Biochemist: One glutamate in the target's strands has lysines and an isoleucine from our 66-residue minibinder crowded around it. The target is an Hsp20/alpha crystallin family protein from Deinococci, possibly a single domain.

Target: MDIERFGTTADLDELIAIRDRIDALSTRDVAADASRPRADLLDLGSALQLRMEVPGVTQEDLELALQGQDLLVAGIRETIEEGITAVFSERPNGPFHRVVRLPTEVDRTAVTAHLREGVLVVHMPKPRRAAGA

Starting binder: DEKIKKIFEEIVNKIKDKPQFIIFKAYIKRFMRKMKKDKKNLKRYMRKYLKKMDKKFGFSIIDIKN

Modelled complex:
Amino acid sequence: MDIERFGTTADLDELIAIRDRIDALSTRDVAADASRPRADLLDLGSALQLRMEVPGVTQEDLELALQGQDLLVAGIRETIEEGITAVFSERPNGPFHRVVRLPTEVDRTAVTAHLREGVLVVHMPKPRRAAGA
Amino acid sequence: DEKIKKIFEEIVNKIKDKPQFIIFKAYIKRFMRKMKKDKKNLKRYMRKYLKKMDKKFGFSIIDIKN
Repeated sequence: MDIERFGTTADLDELIAIRDRIDALSTRDVAADASRPRADLLDLGSALQLRMEVPGVTQEDLELALQGQDLLVAGIRETIEEGITAVFSERPNGPFHRVVRLPTEVDRTAVTAHLREGVLVVHMPKPRRAAGA
Repeated sequence: DEKIKKIFEEIVNKIKDKPQFIIFKAYIKRFMRKMKKDKKNLKRYMRKYLKKMDKKFGFSIIDIKN
């Protein structure tokens, strides 16, 4: 029983751990998370561009979305492999997120993103219909 | 499977309109990748549920290219 149930119990335990991590984030100011990645938000005239440092993070472990005027970035850093003992560890590790308030509207259908050499680049063209201003 | 569905839905319903939802999605995608191959229907259910919430609460998902 115990051995045959480890797989199902492990899945359930992991999901409960995820729930607990998410609940802990709810008790903190999400915008003030100390582990949040450093970034620049640039106004290129015709577009906004985010450049965010996420060294060691793979695209499978990143989530990127727009909601209203917010660009949402979340991910998971795993800096030390399973089974390795650190003598010391200073690198950010674990879940991170950043909410970036956009100062202008962007064309959601034209947004592109790529991850290169540990830098996430999000290119957000502005709407072409600026003539009404 | 039913216990997992219940807890998954409970988490999502608590945070579906909050930024924590995106963080949860990063975790849950990783969770689904680690799950055994024979959980294909459960994974499909969870993906559909998340996609429904994205649409309902105005998340425009951005694909990352390498």

Structural biologist: That is the target's E63. The binder's second helix crosses it, the first helix meets a target helix, and the tail pairs with a target strand. All structures and outcomes here are model predictions, untested by experiment.

Biochemist: Take R30E+F31H+F59Y+I62L. R30 pairs with target E78, F31 touches the target helix, F59 rests on target Q67 and L72, and I62 backbone-bonds to target L64. Does this damage binding?

Structural biologist: It does; predicted binding suffers badly. The salt bridge goes, H31 leaves target L15 and I18, and Y59 takes over the L64 bond while L62 only grazes target Q59. The tail seems to slip out of register, though no single swap can be blamed.

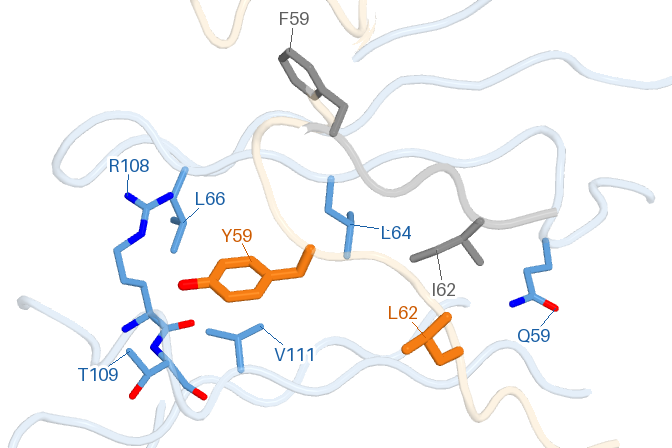
I62L and F59Y near target L64, L66 and R108, the old binder laid onto the new pose, with old side chains gray, new ones orange and target residues blue. In every panel, a dashed line is a polar contact in that particular model; the text goes by what most predictions agree on, which may be fewer bonds.

Biochemist: In K29L+F59I, K29 starts out salt-bridged to target E63, with F59 as before. Is my colleague right to expect poorer binding?

Structural biologist: Yes, that is the prediction. Leucine cannot pair with E63, and I59 touches target A65 and Q67 but misses L72. Either loss could matter.

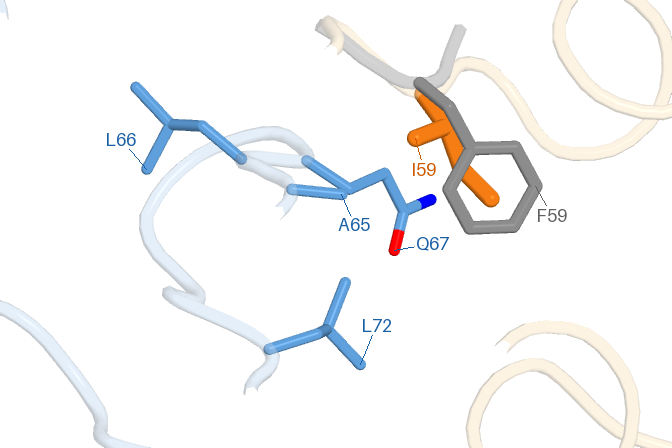
F59I beside target A65, Q67 and L72.

Biochemist: For I4M+Y27D, I4 touches target L12, while Y27 lies among target I18, I22, I76 and P95 and hydrogen-bonds to R21. Better or worse?

Structural biologist: Neither; predicted binding is about equal. M4 moves to target D11 and L15. D27 keeps I18 and I76 and salt-bridges to R21, perhaps offsetting the lost ring.

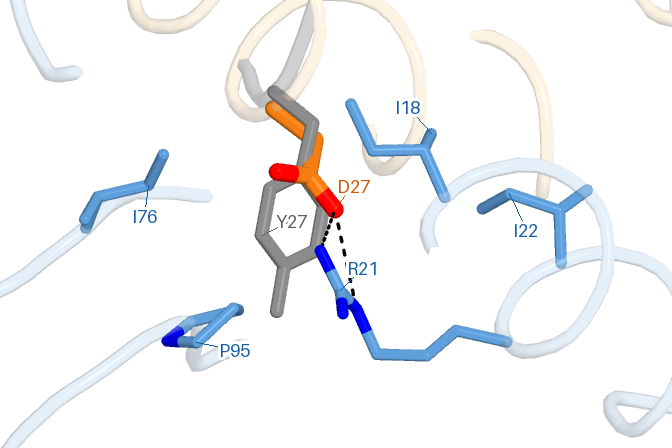
Y27D among target I18, R21 and I76.

Biochemist: Does Y27I+K29N, replacing that tyrosine and the lysine on target E63, damage binding?

Structural biologist: It doesn't; modelled binding is stable. I27 packs against target I18, I76 and P95, and N29 hydrogen-bonds to E63. Neither the ring nor the charge seems essential.

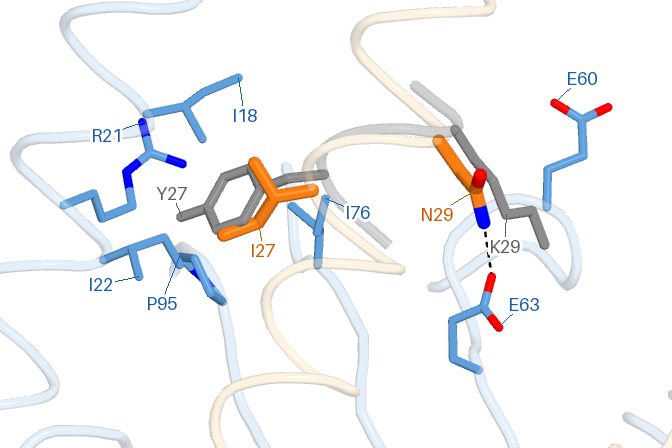
Y27I and K29N near target I18, E63 and I76.

Biochemist: In F8W+K14E+G58L+I62V, F8, K14 and G58 only brush the target, while I62 packs against target L64, A65, L66 and V111. My colleague expects a weaker binder. Your opinion?

Structural biologist: The predictions side with your colleague. V62 keeps its backbone bond but loses A65 and L66, and E14 sits near the like-charged target D23. W8 and L58 add little. Thinner packing and repulsion may both contribute.

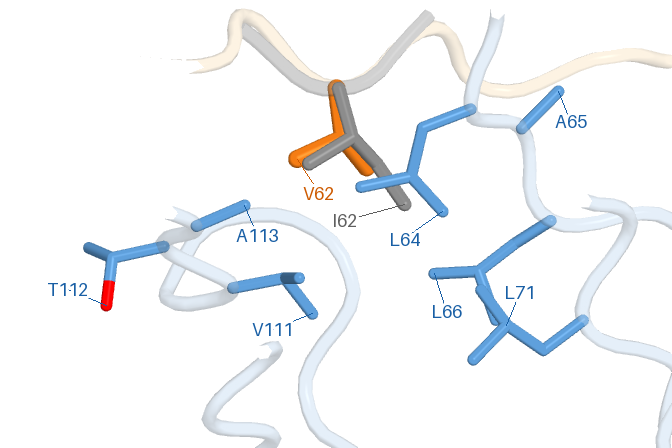
I62V beside target L64, L66 and V111.

Biochemist: Consider D17Y+I23W+Y27W+F31K. D17 grazes target Q67, I23 nestles among target I22, L25, A74 and H97, and Y27 and F31 share target I18. Which way does binding go?

Structural biologist: Far worse, as modelled. Y17 reaches target V30 and K31 pairs with target E14, but both tryptophans shift toward the target helix, W23 leaving A74 and H97. They may be too bulky together.

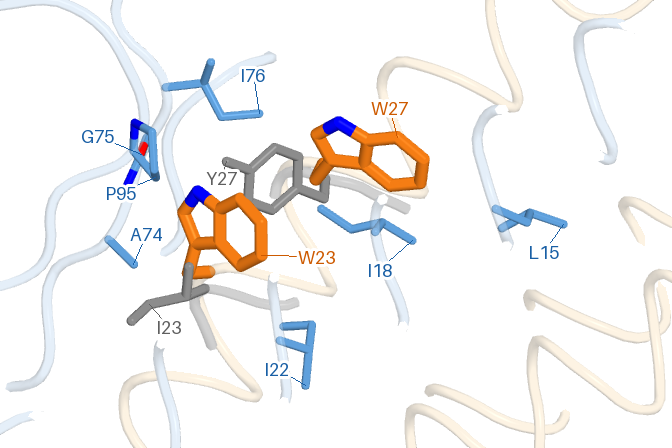
I23W and Y27W near target I18, I22 and P95.

Biochemist: Assess whether K3Y+R33K+F59H+I64H hurts. K3 touches target L12, R33 pairs with target D61, F59 covers target L72, and I64 sits among target L62, L64, A113 and L120.

Structural biologist: It does; computed binding drops sharply. K33 pairs with target E60, but Y3 and H59 have no stable contact, and H64 keeps only target Q59. Polar histidines probably suit those greasy tail sites poorly.

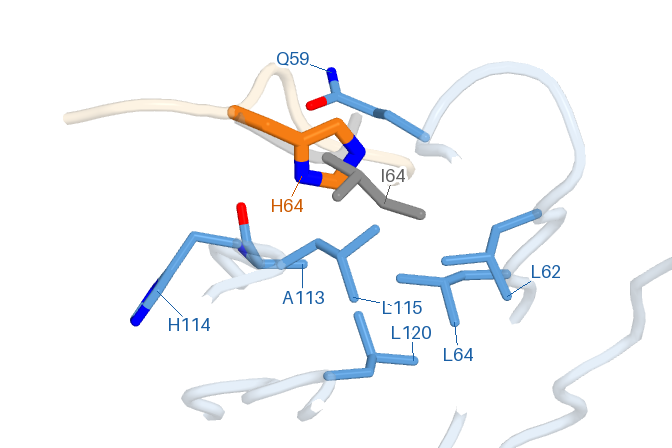
I64H near target Q59, L64 and L120.

Biochemist: I23H+S60T changes the isoleucine on target I22 and L25, and a serine backbone-bonded to target L66. Is it weaker, as my colleague thinks?

Structural biologist: Yes, it is predicted to be. Yet H23 hydrogen-bonds to target F96 and H97, and T60 adds a bond to target R108. H23 does lose I22, and the new bonds may not repay burying a polar ring.

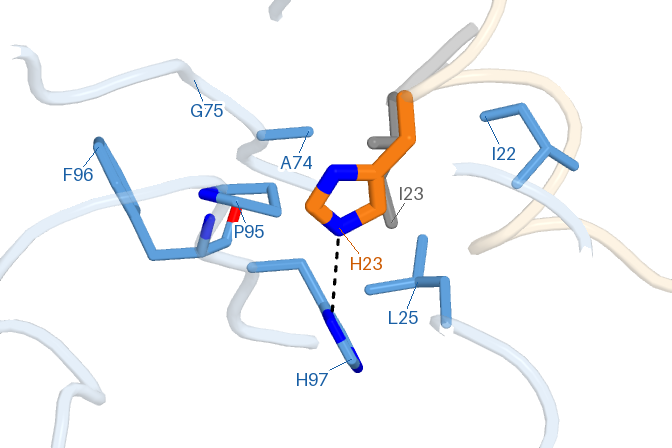
I23H among target L25, F96 and H97.

Biochemist: In I4N+A26I, I4 touches target L12 and A26 only target I76. Better or worse?

Structural biologist: Better, by prediction, so it becomes the current lead. N4 touches target L15, while I26 spreads over target D61, L62, E63, A74, G75 and I76. It probably fills space alanine left empty, although neither swap appears alone.

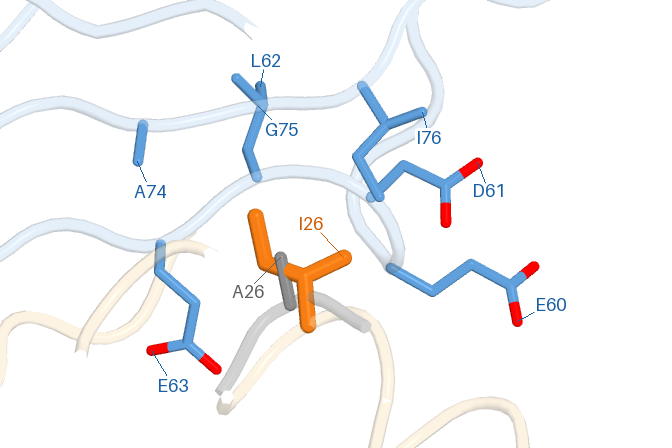
A26I against target E63, G75 and I76.

Biochemist: On that lead, does F8I+Y27W+I62L+K65I do harm? F8 grazes target L15, Y27 packs against target I18 and I76, and I62 and K65 backbone-bond to target L64 and A113, respectively.

Structural biologist: It does; predicted binding suffers greatly. No reliable pose emerges, so contacts cannot explain it. Y27W and I62L each appeared in an earlier poor design, which makes them suspects.

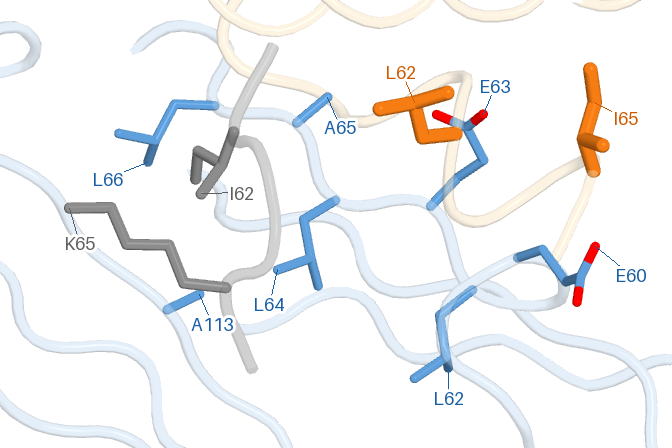
I62L and K65I near target L64, L66 and A113, the variant laid onto the earlier design's pose.

Biochemist: My colleague doubts N4H+I22L+F59V+I64Y. N4 touches target L15, binder I22 touches target E63, L72 and A74, F59 shares L72, and I64 reaches target L120. Is it poorer?

Structural biologist: Yes, modelled binding is weaker. H4 and L22 broaden their contacts, but V59 loses L72, and Y64 loses target H114 and L120. The tail looks the likelier cause.

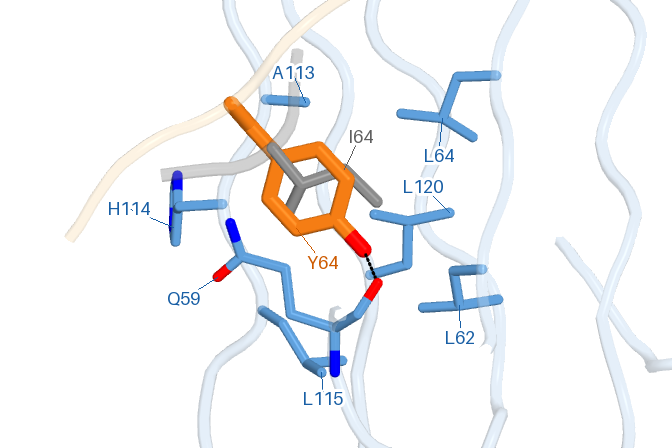
I64Y near target L64, H114 and L120.

Biochemist: And I7Y+R30H? I7 touches target L15, and R30 bridges target D61 and E78. Better or worse?

Structural biologist: Much worse in the predictions, with no trustworthy pose to inspect. Tyrosine might crowd the helix, or histidine might miss the salt bridges.

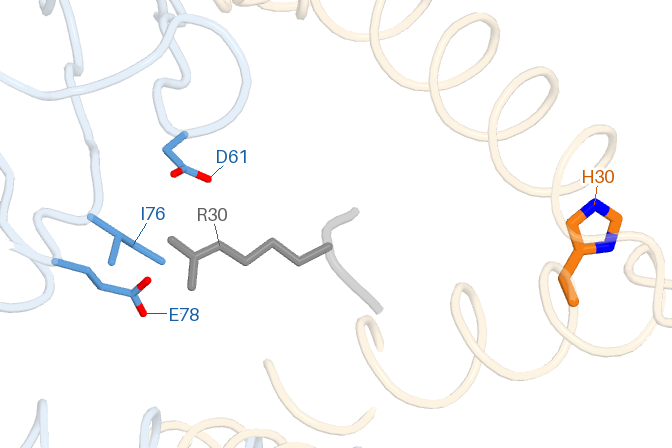
R30H near target D61, I76 and E78, the variant laid onto the earlier design's pose.

Biochemist: Assess whether K18R+Q20I+I22L+K25R damages binding. K18 touches target Q67, Q20 hydrogen-bonds to target S26, binder I22 lies on target L72 and A74, and K25 pairs with target E63.

Structural biologist: It doesn't; predicted binding improves, and this is now the current lead. R18 hydrogen-bonds to Q67 and pairs with target D70, I20 packs against target I22, L25 and S26, L22 adds target A65, and R25 keeps E63. Arginine's reach and extra hydrophobic packing plausibly share the credit.

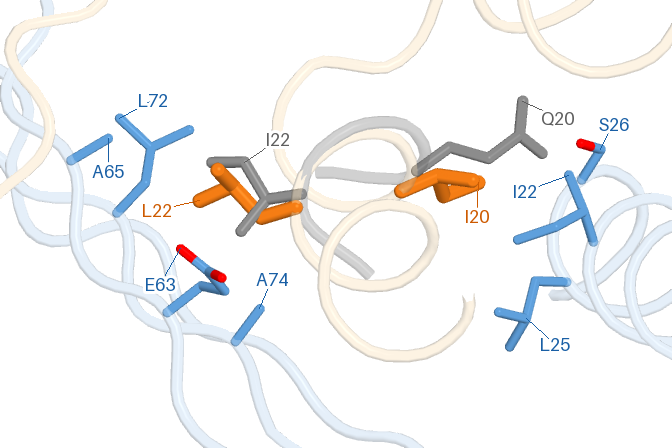
I22L and Q20I near target L25, A65 and L72.

Biochemist: In N4V+K29R+F31R+S60W, N4 and F31 touch target L15, K29 pairs with target E63, and S60 bonds to target L66 and R108. Does it bind more poorly, as my colleague suspects?

Structural biologist: No, computed binding is comparable. V4 adds target L12, R29 keeps E63, and R31 trades L15 for a salt bridge to target D11. W60 lies on R108 and keeps the L66 backbone bond, which may explain why its bulk is tolerated.

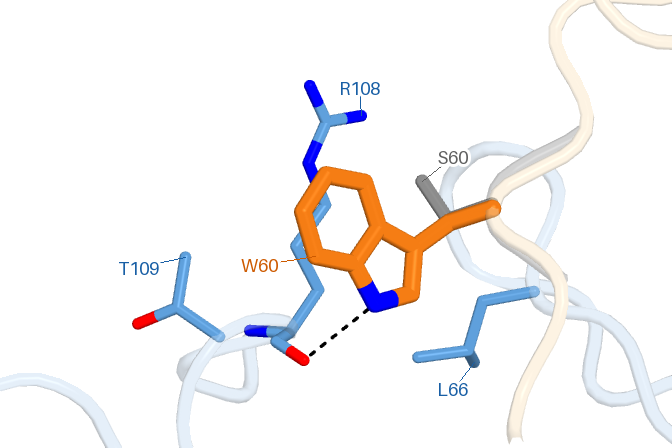
S60W beside target L66, R108 and T109.

Biochemist: R25I+K29P replaces both residues paired with target E63. Better or worse than the current lead?

Structural biologist: Far worse, the model says, and the pose is too uncertain to read. Both charges go, and proline probably disrupts the second helix.

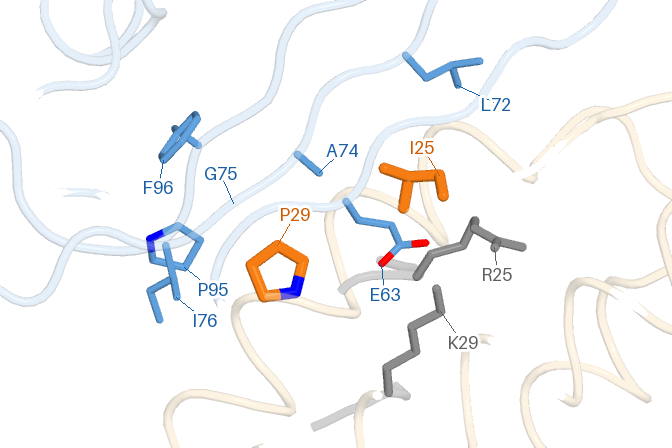
R25I and K29P near target E63.

Biochemist: Does K36A+S60F hurt? K36 has no lasting contact, and S60 bonds to target L66 and R108.

Structural biologist: It doesn't; predicted binding holds. A36 stays uninvolved, and F60 keeps the backbone bond while resting on R108. The side chain there appears secondary.

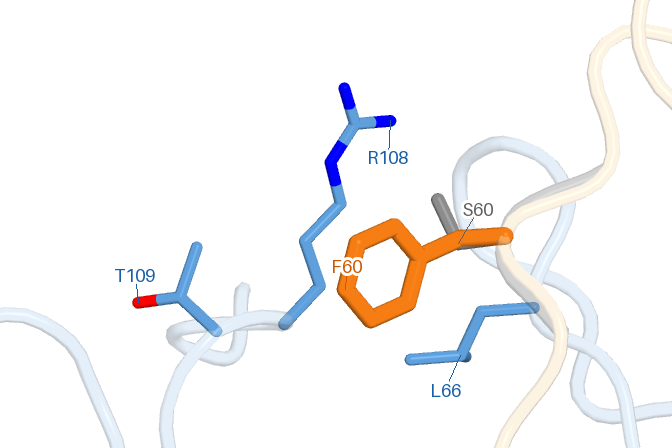
S60F beside target L66 and R108.

Biochemist: In K6T+P19H+R30H+F31W, K6 is free, P19 touches target L72 and H97, R30 bridges target D61 and E78, and F31 covers target D11, E14 and L15. Is my colleague right to expect a loss?

Structural biologist: No, modelled binding is similar. T6 stays free, H19 and H30 hydrogen-bond to H97 and D61, respectively, and W31 keeps the same neighbours. R30H being tolerated here casts suspicion on I7Y earlier, though the backgrounds differ.

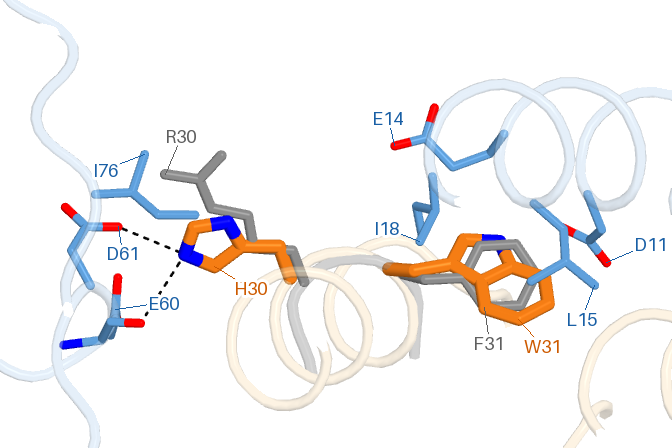
F31W and R30H near target E14, L15 and D61.

Biochemist: Take P19T+I26R+R33D+F59N. P19 and F59 touch target L72, I26 lies over target L62, G75 and I76, and R33 touches target E60. Better or worse?

Structural biologist: Far worse, by prediction. T19 bonds to target H97, and R26 pairs with target D61 and E63 but leaves L62 and G75. D33 loses contact, and N59 keeps only target A65. The new salt bridges seemingly cannot offset lost packing and an acid near an acidic loop.

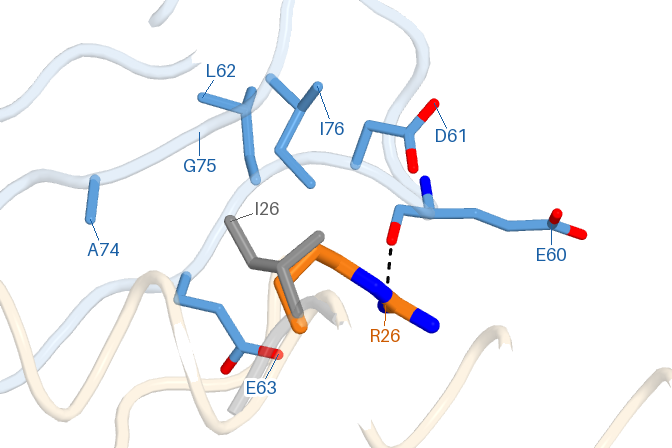
I26R near target D61, E63 and I76.

Biochemist: Does E9L+K65P damage binding? E9 has no steady partner, and K65 backbone-bonds to target A113 and L115.

Structural biologist: It doesn't; predicted binding is stable. L9 stays clear of the target, and P65, lacking an amide hydrogen, merely grazes A113. Both bonds vanish, so the tail's tip may matter little.

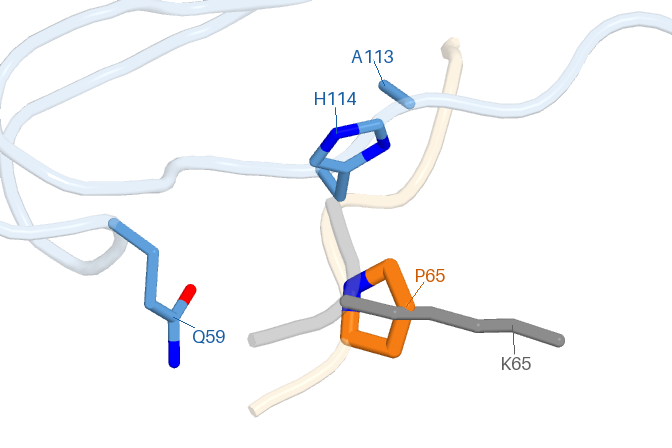
K65P beside target A113 and H114.

Biochemist: Which design comes out best overall?

Structural biologist: The one carrying I4N+A26I and K18R+Q20I+I22L+K25R, with a confidently modelled interface and better predicted binding than the start.

Final binder: DEKNKKIFEEIVNKIKDRPIFLIFRIYIKRFMRKMKKDKKNLKRYMRKYLKKMDKKFGFSIIDIKN

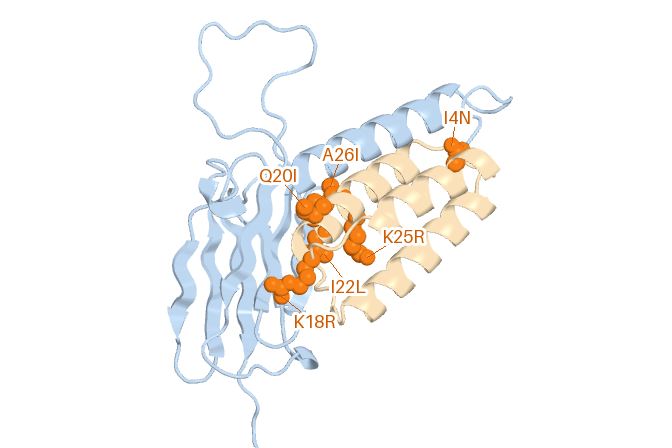
The final complex, target pale blue and binder pale orange, with side chains that differ from the start as orange spheres.

Biochemist: So what does this target want from a binder?

Structural biologist: The predictions favor an intact second helix with aliphatic side chains at binder positions 20, 22, 23 and 26, covering target L25, L72 and I76. Around them go basic residues, R18 for target D70, and R25 and K29 for target E63. The tail should pair with the target strand and keep F59, I62 and I64, since every design changing them scores as a weaker predicted binder. Positions 27, 31, 60 and 65 allow more variety.

The predictions argue against proline within that helix, tryptophan at 23 or 27, tyrosine at 7, polar replacements at 23 or 26, and acids facing the target's acidic loop. These swaps all came in groups, so each individual preference remains an inference.